Q: What surface of the target does this nanobody cover?

A: A mostly helical face of a DUF7674 domain-containing protein from Chryseobacterium, where aromatic and aliphatic side chains lie alongside glutamates and lysines. All structures and shifts in binding here are computed, not measured.

Q: The target sequence is: MTRTYIINQIDAVFDLLVSDSSYLKKKWSKYYNTEYKDNCERLLYFDMMAISAFIIKLFQKKKSKALQSFFDKVEIILNDADSEVKNLILAGLIEGIQQICPYKKIDMRYEFDTWLSPLTKKHWDKLTGFYKFD

The starting nanobody is: EVQLLESGGGEVQPGGSLRLSCAASGFTDPVLFQSWYRQAPGKQREWVSHIRGSEGTRYAESVKGRFTISRDNAKNTLYLQMSSLRAEDTAVYYCARFYLNDDGVGAVWGQGTLVTVKP

Folding the sequences together gives this model.
């Protein structure tokens, strides 16, 4: 099965995720240049955790348009990614965002819903099931 | 001051088992993910497994069903139970903790512990 978003072209996936936000482009570029200046070793799950932290910052700043554009990209990728990219998005990015939520008093069950398209929402809710709520 | 120390590596025959430990000290900030990575000779470092929340575990496809990640919060220690070991599992194994900082996410890495599976 031929997929548009494949692990061998992972930089294109990161570029797409940050493409519509000057904030995300700037934070990603700074992170990437710092982390990979003299080292070719890629730590893709760490890369996705960095993106997760930037998304939480956008949420805290109430940047709804940027969040919508970002999650539109996530939906596009999830619909046509190979298994490795899909796992990276779910286990790296989505779980990374969700793990930060308790520390920032963000209720992951509800507070991202407005930006989540159907496939992303399905996976988000499944992953939320690993958490306990009072 | 924040340190991770791996232990439990060694030589083992194919099909054997090892249990790696990663003791943490000096850590005061919220921890996002606790992970195992490995680096085989001449290869890039690759993700093996991580644990989040109370029971959220993930595994690389190459180790699924053979490796089990767990943690003991009272001992502040992360574990990797490895079984059915194969020659391709030979690598230096690193633990990592990921934490939120002002610039995004940071990581603390251990020094590594060598696992050698004899041919």
């Amino acid at each position: 099965m031929t997929r548009t978003y494949i692990i061998n072209q992972i930089d294109a996936v990161f570029d797409l995720l940050v493409s519509d936000s000057s904030y995300l482009k700037k934070k990603w570029s700074k992170y990437y240049n710092t982390e990979y200046k003299d080292n070719c070793e890629r730590l893709l799950y760490f890369d996705m955790m960095a993106i997760s932290a930037f998304i939480i910052k956008l949420f805290q700043k109430k940047k709804s348009k940027a969040l919508q554009s970002f999650f539109d990209k996530v939906e596009i990728i999830l619909n046509d990614a190979d298994s490795e990219v899909k796992n990276l998005i779910l286990a790296g990015l989505i779980e990374g965002i969700q793990q930060i939520c308790p520390y920032k008093k963000i209720d992951m069950r509800y507070e991202f819903d407005t930006w989540l398209s159907p496939l992303t929402k399905k996976h988000w809710d499944k992953l939320t099931g690993f958490y306990k709520f009072d | 001051e924040v340190q991770l120390l791996e232990s439990g590596g060694g030589e083992v025959q194919p099909g054997g088992s090892l249990r790696l430990s990663c003791a943490a000290s000096g850590f005061t900030d919220p921890v996002l993910f606790q992970s195992w990575y490995r680096q085989a000779p001449g290869k890039q470092r690759e993700w093996v497994s991580h644990i989040r929340g109370s029971e959220g575990t993930r595994y690389a496809e190459s180790v699924k069903g053979r490796f089990t990640i767990s943690r003991d919060n009272a001992k502040n220690t992360l574990y990797l139970q490895m079984s059915s070991l194969r020659a391709e599992d030979t690598a230096v194994y690193y633990c990592a903790r990921f934490y939120l900082n002002d610039d995004g996410v940071g990581a603390v890495w251990g020094q590594g512990t060598l696992v050698t599976v004899k041919p």

Both are numbered sequentially, with no antibody scheme. Should L32->F and V105->P go into the nanobody's affinity-maturation round?

A: Yes, together they are predicted to boost binding. In CDR1, F32 keeps leucine's contacts with target M49, I100 and Y103 but loses those with Q99. In CDR3, P105 trades target F46 and M49 for Y31 and F54, retaining A50. The binder also shifts, and neither change can take sole credit. This variant becomes the current lead.

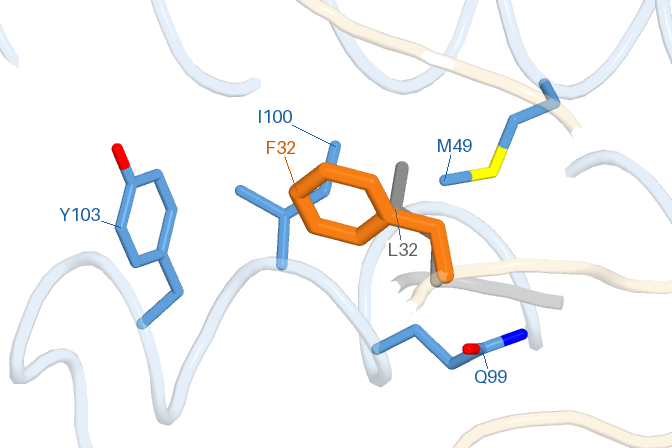
L32->F, with the old side chain gray, the new one orange, and target M49, Q99, I100 and Y103 blue. Each close-up shows one of several predicted models, with close polar atoms joined by dashes; some don't hold up in repeat predictions, and the text doesn't count them.

Q: Do F33->W and L100->I give the target a stronger partner than the current lead?

A: No, a far weaker one is predicted. In the lead, F33 of CDR1 meets target M49, G92 and Q99, and L100 of CDR3 meets target A53. The variant cannot be placed reliably, so crowding by tryptophan is only a guess.

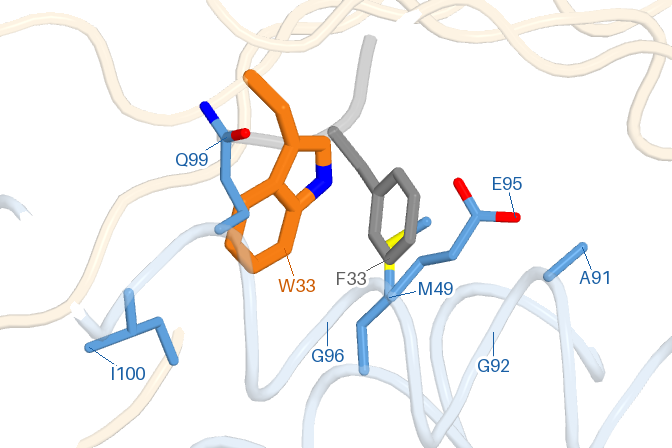
F33->W amid target residues including M49, G92 and Q99.

Q: What consequence does S35->M have?

A: Predicted binding weakens. This CDR1 serine grazes target F46, while methionine rests against both F46 and M49. However, binder A96 and F32 lose their respective contacts with those residues, suggesting that the longer chain displaces useful packing.

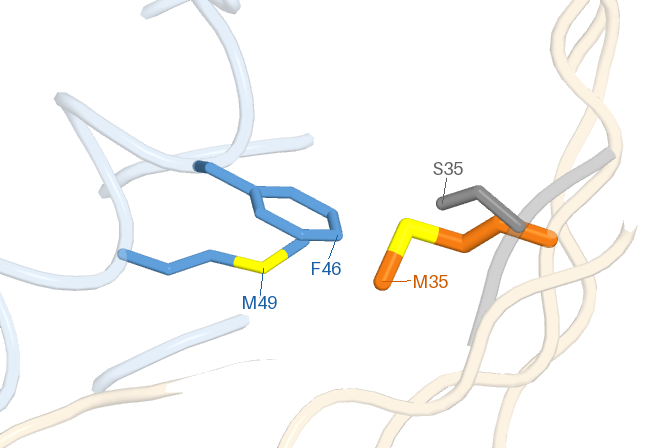
S35->M beside target F46 and M49.

Q: Does F98->L improve complementarity?

A: No, modelled binding worsens sharply. F98 in CDR3 lies against target F46, M49 and A50. Leucine yields no dependable pose, but it may be too small to replace the ring on this hydrophobic patch.

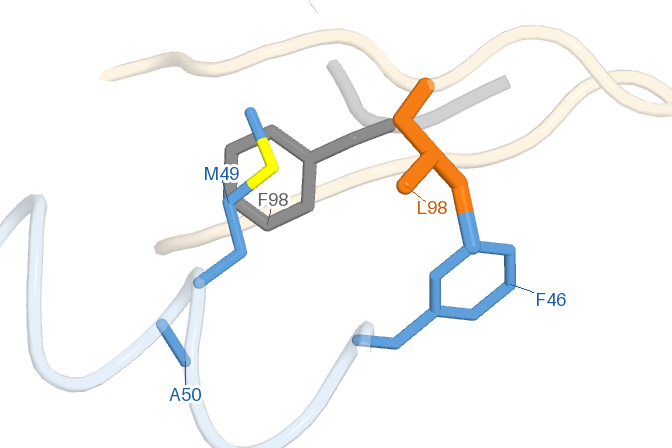
F98->L beside target F46, M49 and A50.

Q: After F98->M, how well does the nanobody bind?

A: Less well than the current lead, by prediction. Its placement is again uncertain. Methionine is hydrophobic and flexible, but the patch may need a broad, flat face.

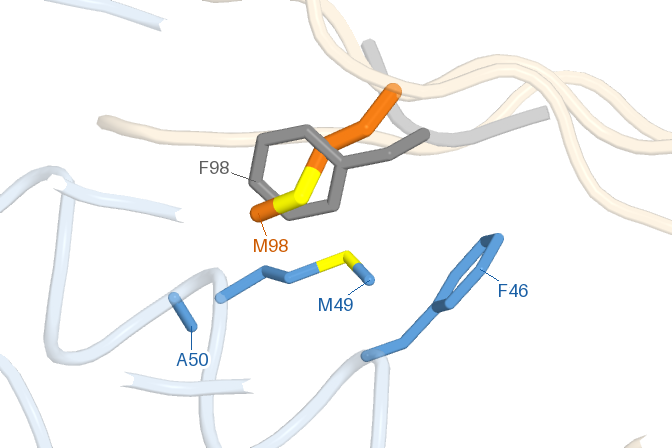
F98->M beside target F46, M49 and A50.

Q: Would F32->L with R52->K make the binder better?

A: Probably not; it is predicted to be far worse. In the lead, F32 touches target M49, I100 and Y103, while R52 in CDR2 forms a salt bridge with target E95 and leans on Q99. The variant has no trustworthy structure, and the blame cannot be divided.

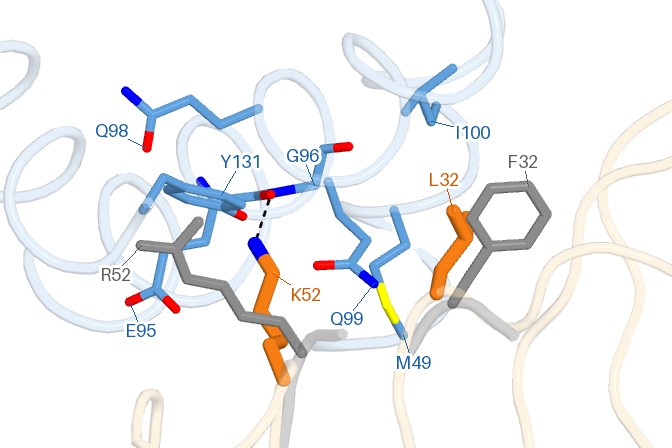
F32->L and R52->K with target residues including M49, E95, Q99 and I100.

Q: Should G104->K go into the maturation round?

A: Yes, it is expected to boost binding greatly. Neither glycine nor lysine holds a steady target contact at this CDR3 position. Neighboring D103, though, gains salt bridges to target K57 and K104, while binder R45 loses a backbone hydrogen bond to target E41. Replacing a flexible glycine may settle the loop and aim the aspartate. The current lead now includes this change.

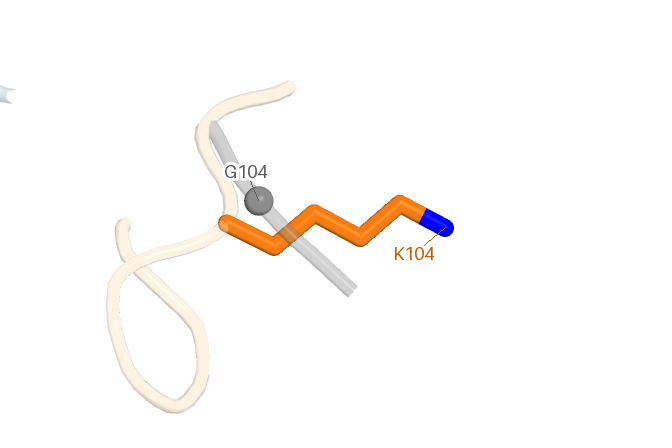
G104->K, with no target residue near enough to draw.

Q: Does P30->D give the target a stronger partner?

A: No, a much weaker one in the model. P30 in CDR1 rests on target Y103, and the variant has no reliable placement. A carboxylate is plausibly a poor substitute for proline's nonpolar ring against tyrosine.

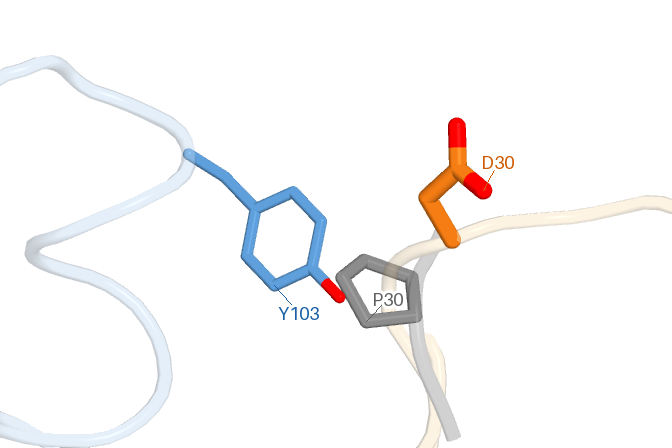
P30->D beside target Y103.

Q: What does P105->V do to binding?

A: Computed binding becomes weaker. Valine touches target A50 and F54 just as proline does, but binder D103 loses its bridge to target K104. Proline's value may lie in shaping CDR3.

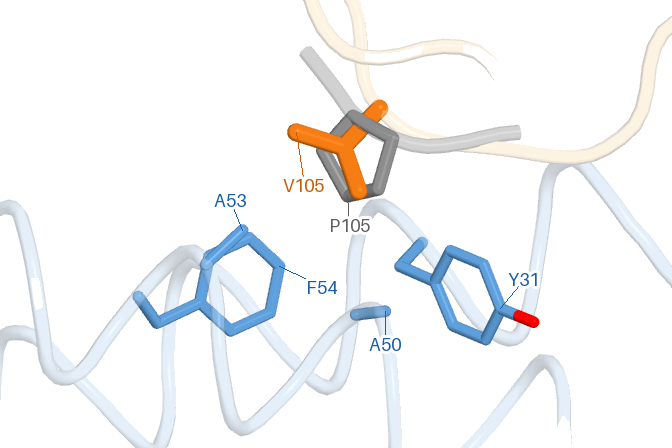
P105->V with target Y31, A50, A53 and F54.

Q: Do P30->W and L100->V improve the fit?

A: No, predicted binding is far worse. W30 only brushes target Y103, where proline sat snugly, while V100 keeps target I100 and adds A53. The binder shifts and picks up other contacts, but its F32 leaves target M49, Q99 and I100. That loss may be the cost, and either change could cause it.

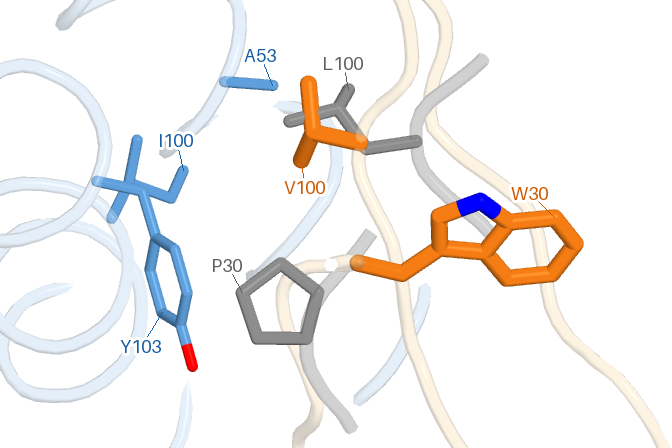
P30->W and L100->V with target A53, I100 and Y103.

Q: How well does the nanobody bind after D29->S?

A: Far less well, according to the prediction. Both side chains merely skim target Y103 from CDR1, and framework and CDR2 residues even gain contacts. The contacts do not explain this result.

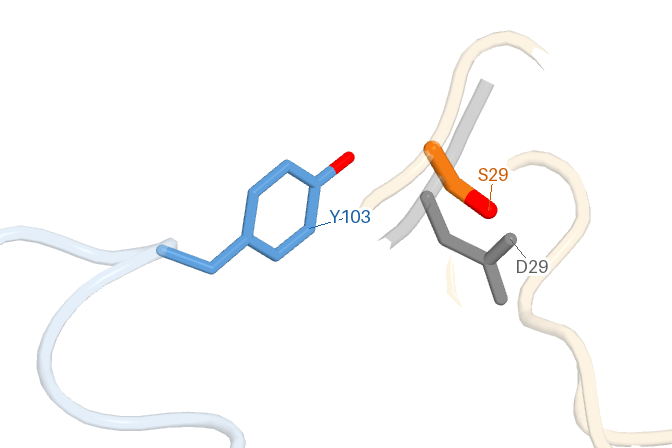
D29->S beside target Y103.

Q: Would P105->F make a better binder?

A: Probably not; it looks far worse in the model. Phenylalanine keeps target A50 and F54 and adds Y31, yet binder D103 loses target K104, as it does with valine. Extra hydrophobic surface apparently cannot replace proline's restraint on the backbone.

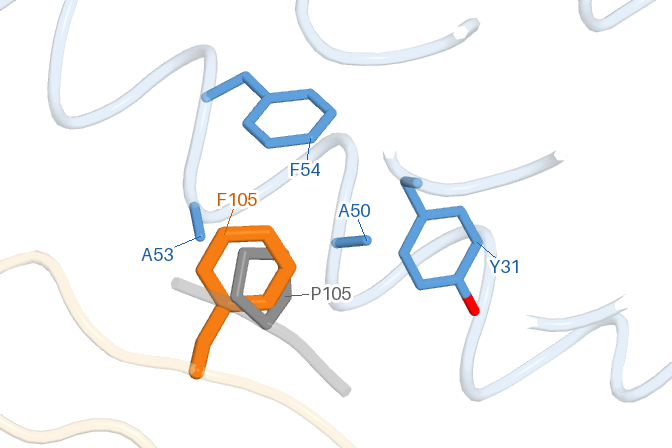
P105->F with target Y31, A50, A53 and F54.

Q: Does G106->R belong in the maturation round?

A: No, it is predicted to undermine binding severely. This CDR3 glycine lightly touches target Y31 and E35, whereas arginine grazes F46 and M49. The binder moves, its R45 gaining bonds to target E41 and its F33 losing target F46. There may be little room here for a large side chain.

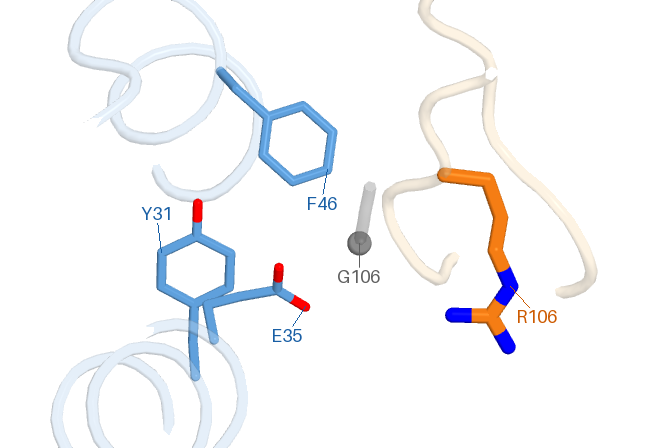
G106->R with target Y31, E35 and F46.

Q: Does D29->F make the nanobody a stronger partner?

A: No, a far weaker one is expected. Aspartate's faint contact with target Y103 disappears, and the pose shifts, taking binder F33 from target Y45 and F46 to E95, G96 and Q99. Since serine also fares badly, D29 may support the shape of CDR1 or contribute through its charge.

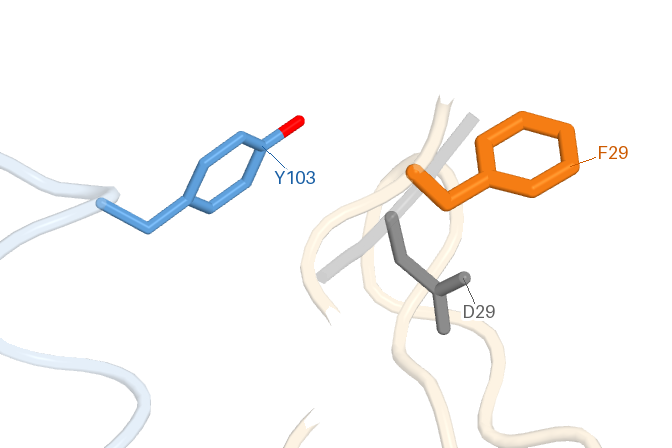
D29->F beside target Y103.

Q: What consequence does F98->L have now that the lead carries G104->K?

A: Predicted binding again becomes much weaker. Leucine reaches target F46 and M49 but misses A50. Binder F32 also loses target I100, and binder D103 loses target K104. This supports the idea that the ring is needed to span the patch.

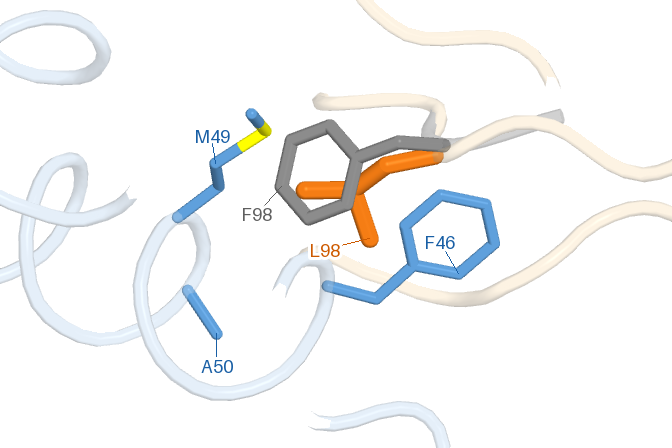
F98->L with target F46, M49 and A50.

Q: Do F33->L and F98->Y improve complementarity?

A: No, modelled binding worsens. F33 in the current lead touches target Y45, F46 and M49, and leucine gives up M49. Y98 keeps phenylalanine's partners, but CDR3 contacts rearrange: D103 loses both target lysines, D102 takes over target K57, and P105 leaves target A50. This variant alone cannot say which change is responsible.

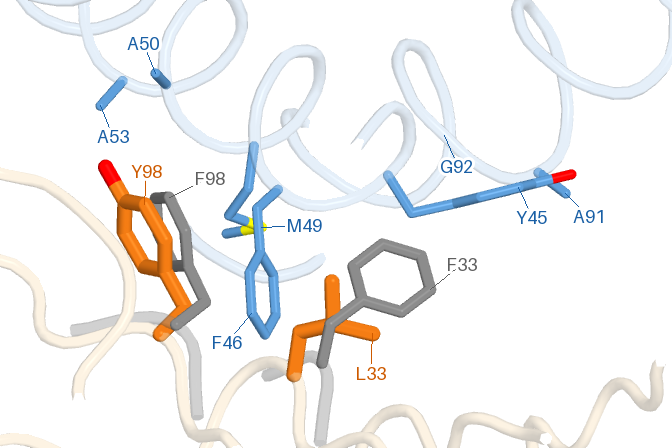
F33->L and F98->Y with target residues including Y45, F46, M49 and A50.

Q: After F33->L alone, how well does it bind?

A: Better than before, by prediction, so the change joins the current lead. Leucine keeps target Y45 and F46 and drops M49, which does not itself explain the gain; a smaller side chain may sit more comfortably. The comparison points to F98->Y as the liability in the previous pair, perhaps because its hydroxyl suits the nonpolar patch poorly.

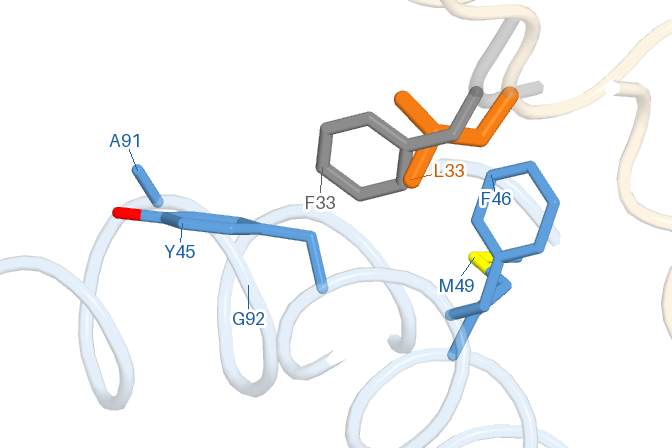
F33->L with target Y45, F46, M49, A91 and G92.

Q: Would R52->K with G106->I make the binder better?

A: Probably not; predicted binding is far worse. Lysine keeps the salt bridge to target E95 and the hydrogen bond to the A91 backbone, but loses Q99, which arginine's broader head also reaches. I106 finds no steady partner, while binder P105 loses target Y31 and binder A107 loses its backbone hydrogen bond to target E35. Either change could be costly.

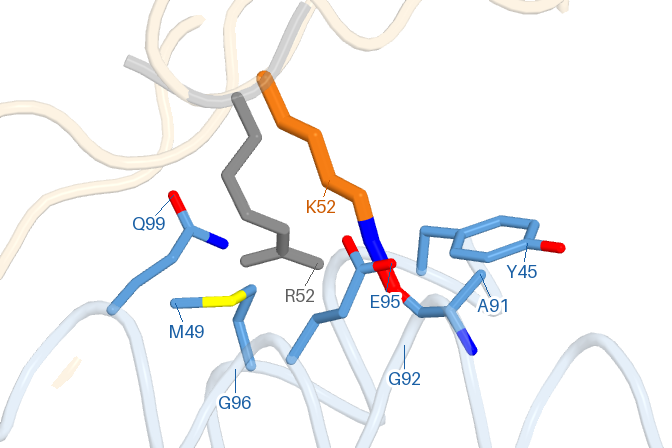
R52->K with target residues including A91, E95 and Q99.

Q: Which variant is best overall?

A: The one carrying L32->F, F33->L, G104->K and V105->P. It is predicted to bind far better than the start, with a confidently modelled interface.

Its sequence is: EVQLLESGGGEVQPGGSLRLSCAASGFTDPVFLQSWYRQAPGKQREWVSHIRGSEGTRYAESVKGRFTISRDNAKNTLYLQMSSLRAEDTAVYYCARFYLNDDKPGAVWGQGTLVTVKP

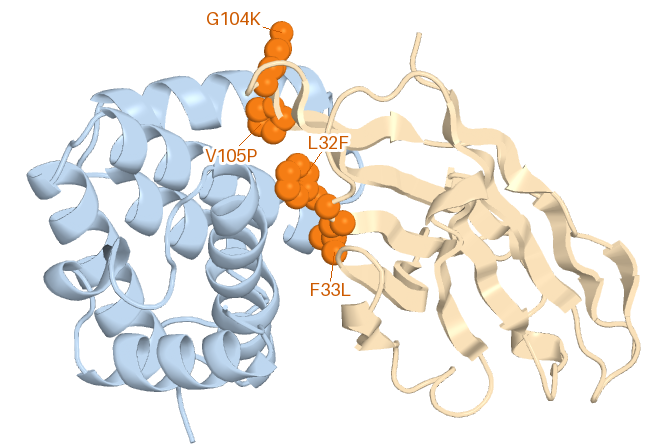
The final complex, with the target pale blue, the binder pale orange and side chains that differ from the start as orange spheres.

Q: What does this target want from a binder?

A: The predictions favor a hydrophobic center with well-matched sizes: F98 on target F46, M49 and A50; L33 on target Y45 and F46; F32 on target M49, I100 and Y103; and P30 on target Y103. Framework Y37 and W109 cover target L43.

Around that center, they favor complementary charges, with binder R52 and R58 at target E95, R45 at target E41, and D103 at target K57 and K104. The binder's own K104 and P105 seem to help position that aspartate.

They argue against replacing the binder's D29, P30, F98 or P105, and against methionine at 35. Bulk at 106 also looks risky, as do tryptophan at 33 and lysine at 52, though those two appear only in paired changes. Above all, they disfavor adding a local contact at the expense of the packing and salt bridges around it.